The target is a polyketide cyclase/dehydrase from Actinomycetes, possibly a single domain of it: MARMITEVSGVVTAPPDRVRDALVASLLPGGPHPEGTFVVEDTPGHRSTVELAADHLAIQGGWWYRGEWTVSTHPDGTLVEHRVRNVANRARWGVGLANGFFVGFAARTRESFAGTLADVAHELGATSQLT

The starting design is a 92-residue minibinder: MKLNITVESSSGSVVLRQLSDNEVEVNIKADGKNFILRQKIKASMKYREIFKIILKELPKEIKGVKNLPSLMLLIIDFQEKMVEAVEEEERQ

Computed backbone of the complex, before any changes:
Amino acid sequence: MARMITEVSGVVTAPPDRVRDALVASLLPGGPHPEGTFVVEDTPGHRSTVELAADHLAIQGGWWYRGEWTVSTHPDGTLVEHRVRNVANRARWGVGLANGFFVGFAARTRESFAGTLADVAHELGATSQLT
Amino acid sequence: MKLNITVESSSGSVVLRQLSDNEVEVNIKADGKNFILRQKIKASMKYREIFKIILKELPKEIKGVKNLPSLMLLIIDFQEKMVEAVEEEERQ
């Protein structure tokens, strides 16, 4: 059963298509990527599944991590929403090892997200602010 | 036998090493930086106890990481190896 661990959002003062492209480039290095679902294997045994659409990106590891980003229109530019979910369907006893981790992880996620939006805004000559 | 868990990618690494009967170290490479967690342990601790402590403390040590999603993919592999080590210890 998927459980949301944390969610954060922010606004970038630039058009959604520009914000989306810069966001994807920041999160998925290695040049342009096709829309759809594909697997990235960075090194042998280190695989993730990517879901990429016009207004949505998801990156899912092999166990419990699923990060989701959505972009949409906002009066001041673009609203970016980020959600992290626990999608584990195996090794469920190992979730108990991670309980303490999840408490601190939400703060790190917010910090990382703010930095990502700041970098996107800087690339586009725009500004960003968490909501 | 001393604990040693390593996971690596093109973007970083997470390495757990047992330095002595009473100390472990986790070295994290992310964003071109090193983050180090050193944790005292007891020789009598089971891996399950050691790993719970490490995972509770780990978010404090990665403050300031910008590319957290990439690091999380490594941390997930690291956690899986922790699970495997616990299972192997319990089979003894």

The site includes a helical, largely hydrophobic stretch of the target from Trp93 to Ser112, an aromatic cluster at Trp63, Trp64 and Tyr65, and a polar loop carrying Asp42, Thr43 and His46. The binder meets it with two helices, its first strand and adjoining loops. All structures and outcomes are computed, with each effect judged by a structure prediction model and none measured in the laboratory. Each candidate carries binder mutations and is compared with the parent sequence, the best design up to that point.

The first candidate is Glu80→Ser in helix 2, where the glutamate lies against target Trp63 and forms a salt bridge with Arg90. It comes out behind in the prediction. The binder shifts, and the serine only grazes target Gly62 and Trp63, probably because it is too short to cover the indole ring.

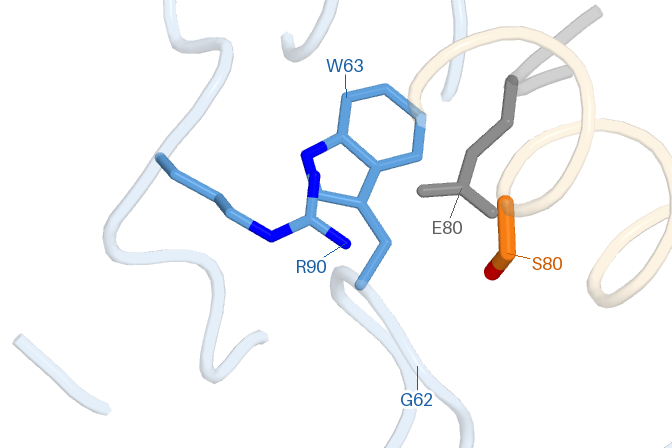
Glu80→Ser near target Gly62, Trp63 and Arg90, with the old side chain gray, the new one orange and target residues blue. In every panel, a dashed line is a polar contact in that particular model; some don't hold up in repeat predictions, and the text doesn't count them.

Pro59→Glu/Leu73→Met alters both helices. The proline touches target Phe101 and Gly104 and hydrogen-bonds to Arg108 through its backbone, while the leucine meets Ser48, Ile59 and Tyr65. The pair falls far behind. In a shifted pose, the glutamate lies against target Phe101 and Val103, and the methionine retains only Tyr65. Either a charge on a hydrophobic surface or the thinner packing could be responsible.

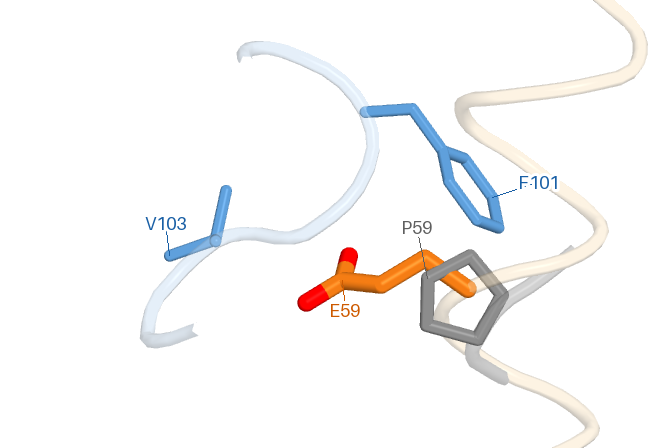
Pro59→Glu with target Phe101 and Val103, the old binder overlaid on the new pose.

Met72→Phe replaces a helix 2 residue nestled among target Trp64, Tyr65, Phe101 and Phe105. The prediction puts it far behind. The binder moves, and the ring touches only target Phe102 and Phe105, suggesting that this aromatic pocket poorly accommodates another bulky, rigid group.

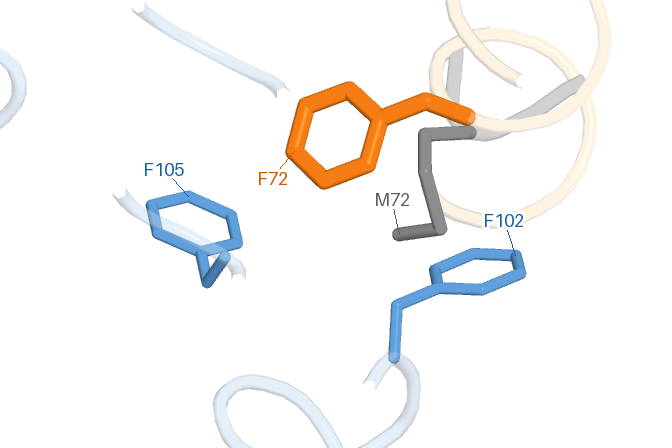
Met72→Phe with target Phe102 and Phe105, the old binder overlaid on the new pose.

Leu73→Val shortens the neighboring side chain, which reaches target Ser48, Ile59 and Tyr65. This candidate comes out behind. The valine makes no stable contact, the pose changes, and binder Ser10 loses its hydrogen bonds to target Asp42. Leucine's reach and shape appear to help seat the helix.

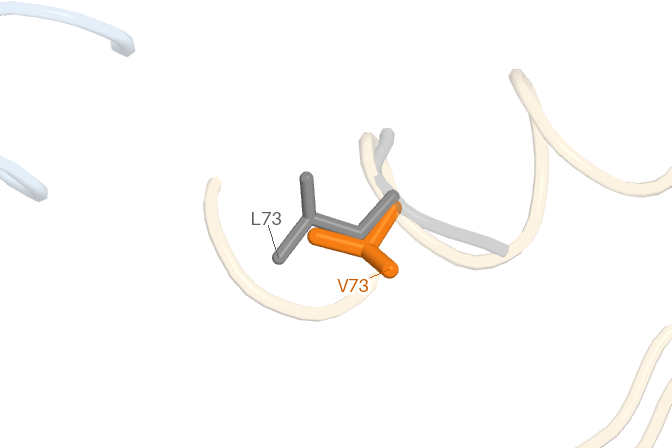
Leu73→Val, the old binder overlaid on the new pose, with no target residue near enough to draw.

One helical turn along, Ile76→Ser removes a branched side chain resting on target Trp63, Trp64 and Tyr65. It comes out ahead in the prediction and becomes the parent sequence. The serine stays against target Trp64 and hydrogen-bonds to its backbone. A small hydroxyl likely satisfies a polar group that isoleucine could only cover.

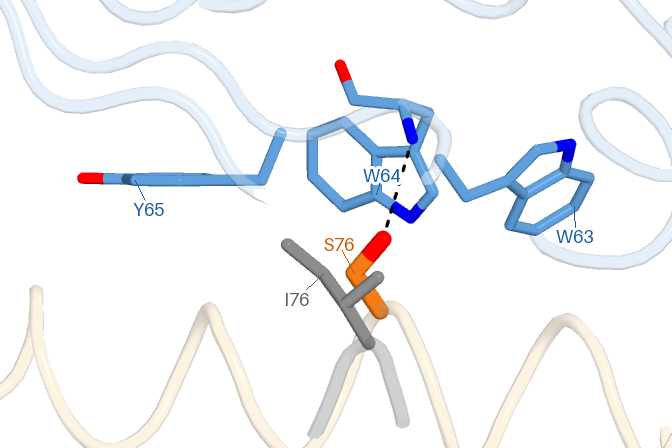
Ile76→Ser with target Trp63, Trp64 and Tyr65.

Lys66→Ser lies in the loop between the helices, where the lysine's backbone hydrogen-bonds to target Ser112. The candidate finishes behind. That bond survives, and nearby binder Ile62 trades packing on target Arg108 for a backbone hydrogen bond. These contacts offer no clear explanation.

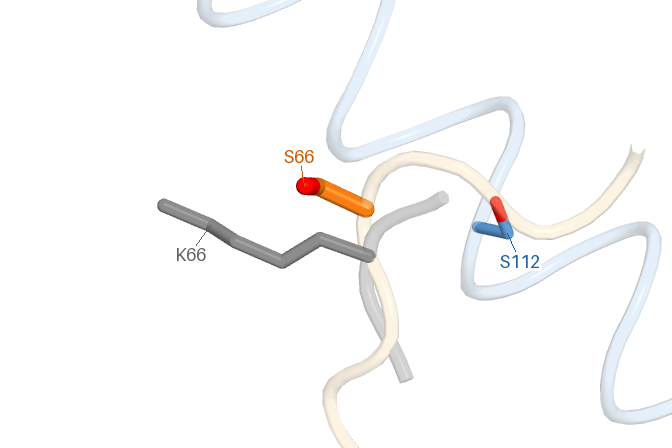
Lys66→Ser with target Ser112.

Ser10→Asn/Glu80→Arg changes a loop serine hydrogen-bonded to target Asp42 and the glutamate that meets Trp63 and Arg90. The prediction is level with the parent sequence. The asparagine still bonds to target Asp42, and the arginine keeps the Trp63 contact without the salt bridge. Length may therefore matter more than charge at position 80, although the asparagine could be masking a loss.

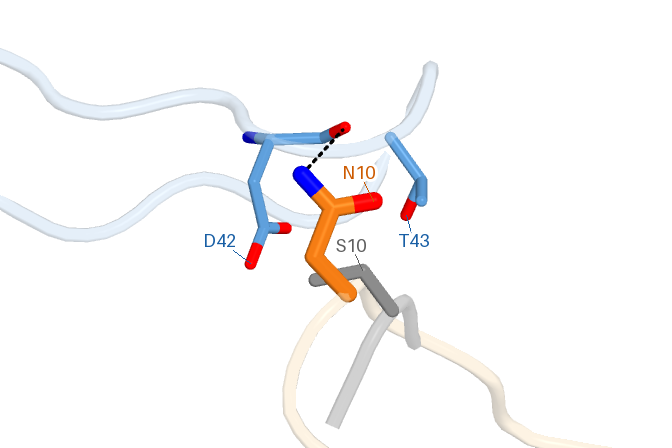
Ser10→Asn with target Asp42 and Thr43.

Met72→Phe returns, now alongside Ser76, with the methionine still contacting target Trp64, Tyr65, Phe101 and Phe105. It comes out far behind. The ring keeps three of these partners and swaps Phe101 for Phe102, but binder Ile62 and Lys63 lose target Arg108, and binder Leu68 loses Thr109. Its bulk plausibly pushes the adjacent loop away.

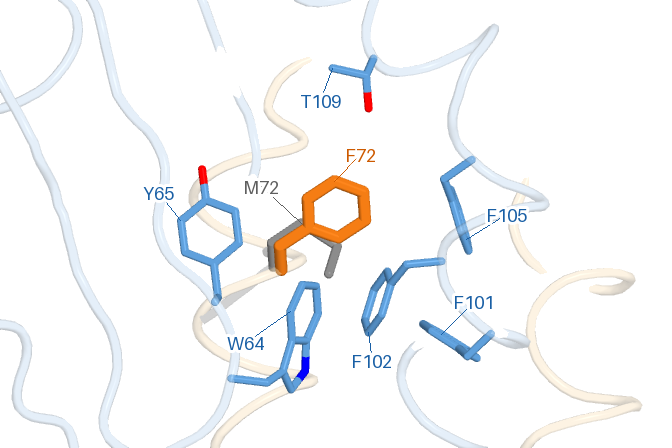
Met72→Phe with target Trp64, Tyr65, Phe101, Phe102 and Phe105.

Ser9→Glu/Glu87→Ile replaces a strand 1 serine touching target His46 and a helix 2 glutamate that packs against and hydrogen-bonds to Trp93. The result is behind in the prediction. The new glutamate bonds to target His46 but approaches the like charge of Asp42, and the isoleucine keeps only the packing. Binder Ser76 also loses its bond to the target backbone. Repulsion is a plausible cause, though the mutations are not separated here.

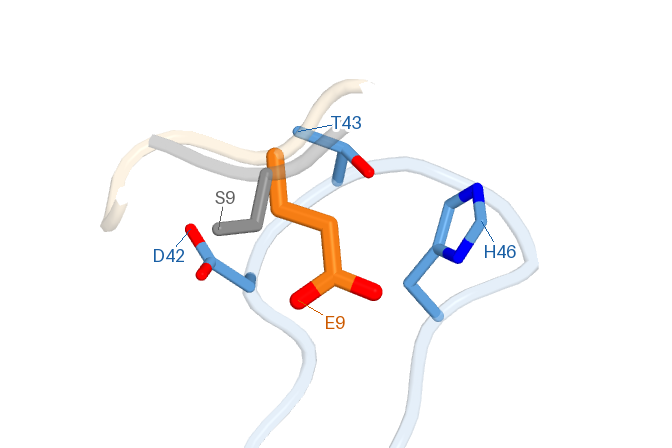
Ser9→Glu with target Asp42, Thr43 and His46.

In helix 1, Lys52→Arg exchanges a lysine lying against target Leu97 for another basic residue. This candidate moves ahead and is carried forward. The arginine itself scarcely meets the target, but binder Leu55 gains a backbone-to-backbone hydrogen bond with target Phe101, and binder Leu68 a backbone bond to Ser112. Other contacts are lost, so any benefit probably reflects a subtle resettling of the interface.

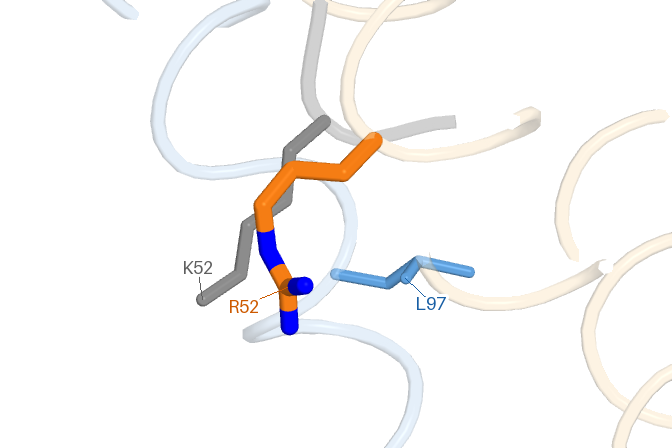
Lys52→Arg with target Leu97.

Leu55→Met alters the helix 1 residue that rests on target Leu97 and Ala98 and bonds to the Phe101 backbone. It comes out behind. The methionine touches target Leu97 and Phe101 but gives up Ala98 and the backbone bond, which may account for the setback with this parent sequence.

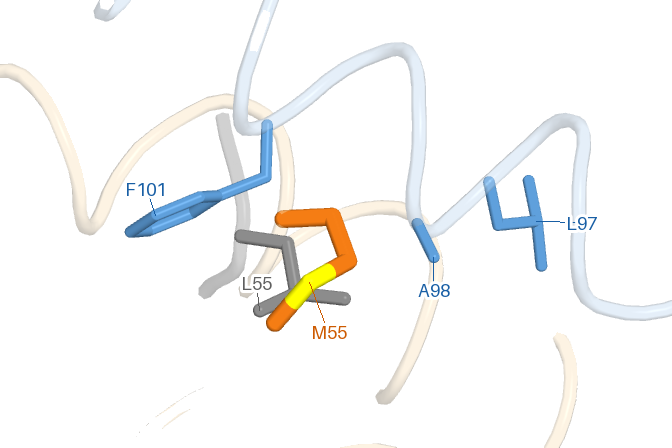
Leu55→Met with target Leu97, Ala98 and Phe101.

Glu8→Lys/Glu84→Asp changes a strand 1 residue whose backbone bonds to target Thr43 and a helix 2 residue with no stable contact. The prediction is essentially unchanged. The lysine only brushes target Thr43 and His46, while the aspartate forms a salt bridge with Arg90. The two effects may cancel, or both may be minor.

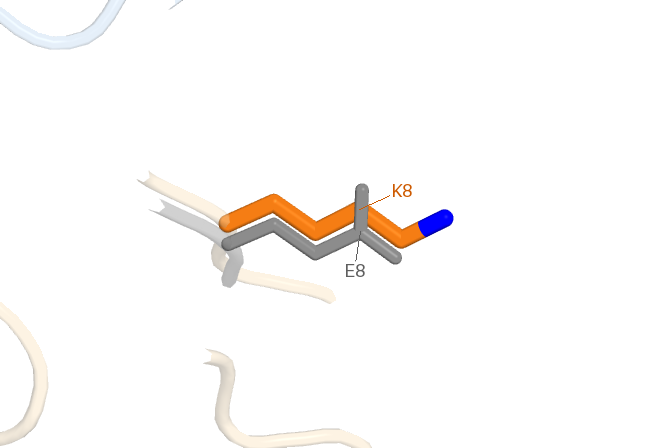
Glu8→Lys, with no target residue near enough to draw.

Gln79→Met removes a helix 2 amide that lies against target Trp63 and hydrogen-bonds to Trp64. The candidate ends up behind. Methionine contacts both tryptophans and target Ala98, but the hydrogen bond is gone, and the added hydrophobic contact apparently does not compensate.

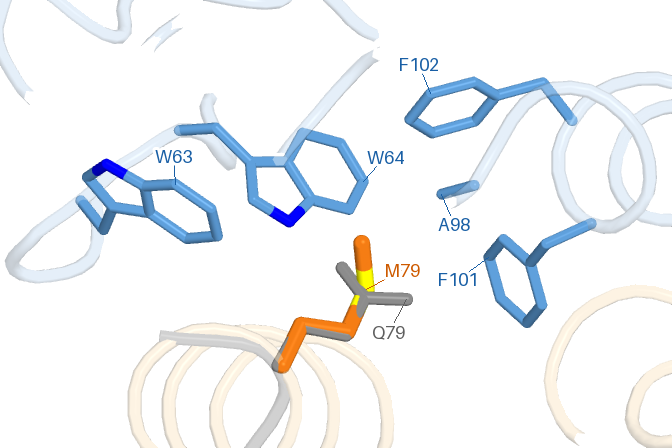
Gln79→Met with target Trp63, Trp64, Ala98, Phe101 and Phe102.

Leu55→Met/Met72→Asn changes the leucine at target Leu97, Ala98 and Phe101 together with the methionine in the aromatic pocket. The combination comes out ahead in the prediction and is the new parent sequence. Binder Met55 now packs against target Ala98 and Phe101 with the backbone bond intact, while binder Asn72 touches just Tyr65 and Phe105. Because Leu55→Met alone fell behind, the asparagine makes the difference, perhaps by relieving crowding around target Phe101. Whether it would help without Met55 is untested.

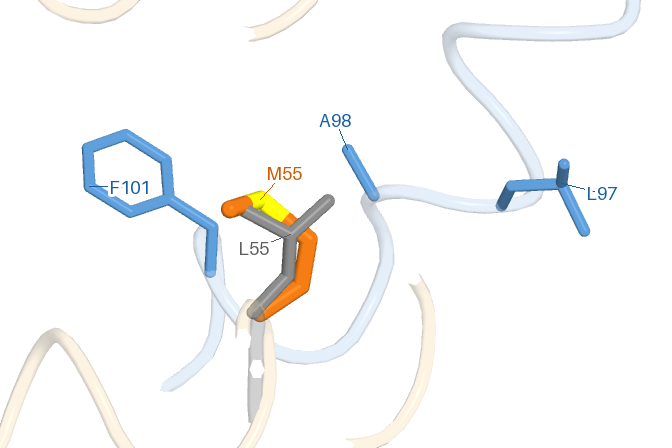
Leu55→Met, in the double mutant, with target Leu97, Ala98 and Phe101.

Glu87→Ile is next tested alone, at a glutamate that now only packs against target Trp93. It comes out level. Isoleucine keeps that contact, so the position seems tolerant. This points toward Ser9→Glu as the liability in the earlier pair, although the parent sequence differs.

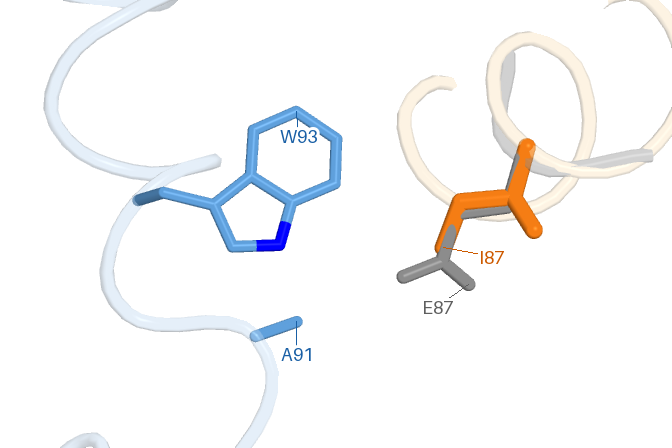
Glu87→Ile with target Ala91 and Trp93.

Met55→Phe puts a ring where methionine meets target Ala98 and Phe101. The prediction places it behind. Both contacts and the backbone bond persist, so they do not explain the result, though a rigid ring may fit less comfortably.

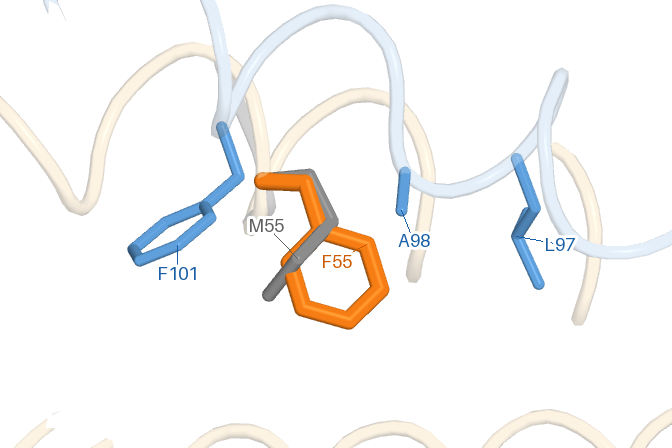
Met55→Phe with target Leu97, Ala98 and Phe101.

Val7→Ile enlarges a strand 1 residue that only grazes target His46. The candidate draws even with the parent sequence. Isoleucine makes the same marginal contact, as expected at the edge of an interface.

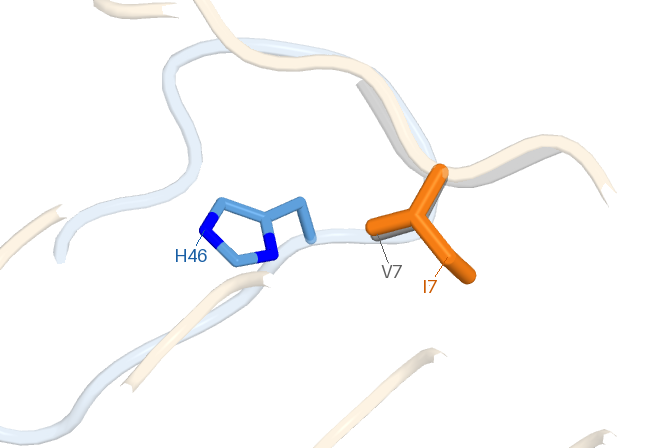
Val7→Ile with target His46.

Arg52→Lys restores the original helix 1 residue where arginine hardly reaches target Leu97. There is no appreciable change in the prediction. Lysine rests on target Leu97 again, and arginine's earlier advantage seems to depend on the surrounding sequence.

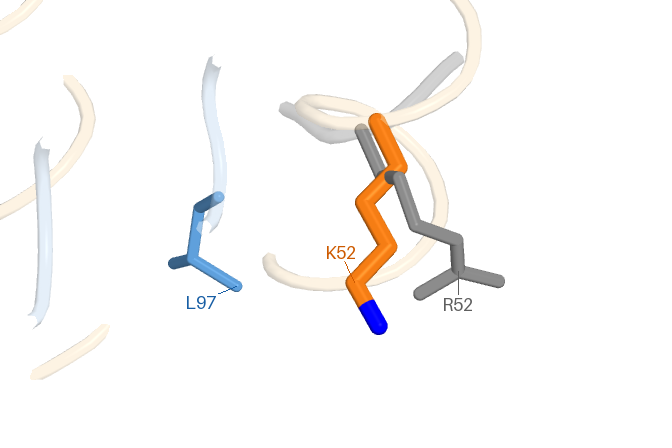
Arg52→Lys with target Leu97.

Gln79→Met is repeated with Met55 and Asn72 in place, again replacing the glutamine that touches target Trp63 and bonds to Trp64. It comes out far behind. The methionine reaches target Trp63, Ala98, Phe101 and Phe102, while binder Met55 loses Ala98 and its backbone bond to Phe101. Besides removing a hydrogen bond, the mutation may set the two methionines competing for space.

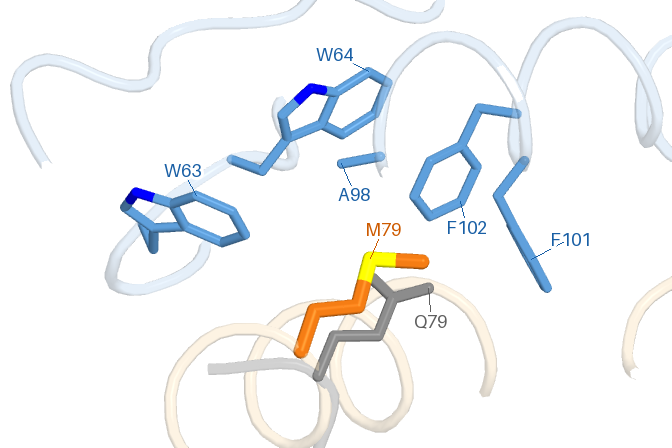
Gln79→Met beside target Trp63, Trp64, Ala98, Phe101 and Phe102.

The best design overall carries Lys52→Arg/Leu55→Met/Met72→Asn/Ile76→Ser and comes out far ahead of the start, with a confidently predicted interface: MKLNITVESSSGSVVLRQLSDNEVEVNIKADGKNFILRQKIKASMKYREIFRIIMKELPKEIKGVKNLPSLNLLISDFQEKMVEAVEEEERQ

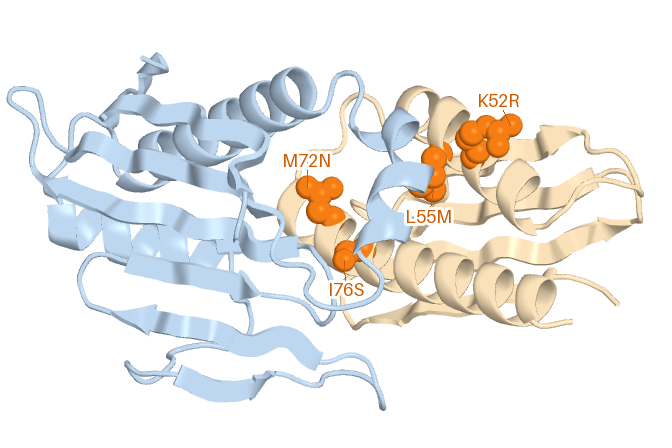
The final complex, with the target pale blue, the binder pale orange and side chains that differ from the start as orange spheres.

Against this target, the predictions favor a binder whose second helix places compact or polar side chains among the aromatic rings. That means serine at 76 and glutamine at 79 to hydrogen-bond with target Trp64, and asparagine at 72, paired with methionine at 55 against target Ala98 and Phe101. Leucine at 73 reaches target Ile59 and Tyr65, and a long side chain at 80 covers Trp63. Binder Pro59, Leu68, Ile75, Val83 and Val86 supply further hydrophobic contacts along the target's helical face, while binder Ser10 bonds to target Asp42. Binder positions 7 and 87, and finally 52, tolerate the substitutions tried.

The predictions disfavor phenylalanine at binder positions 55 and 72, methionine at 79, shortening to valine at 73 or serine at 66 or 80, and probably an acidic residue near target Asp42. Although the site is largely hydrophobic, close fit and satisfied hydrogen bonds appear to count for more in the modelled interface than added bulk.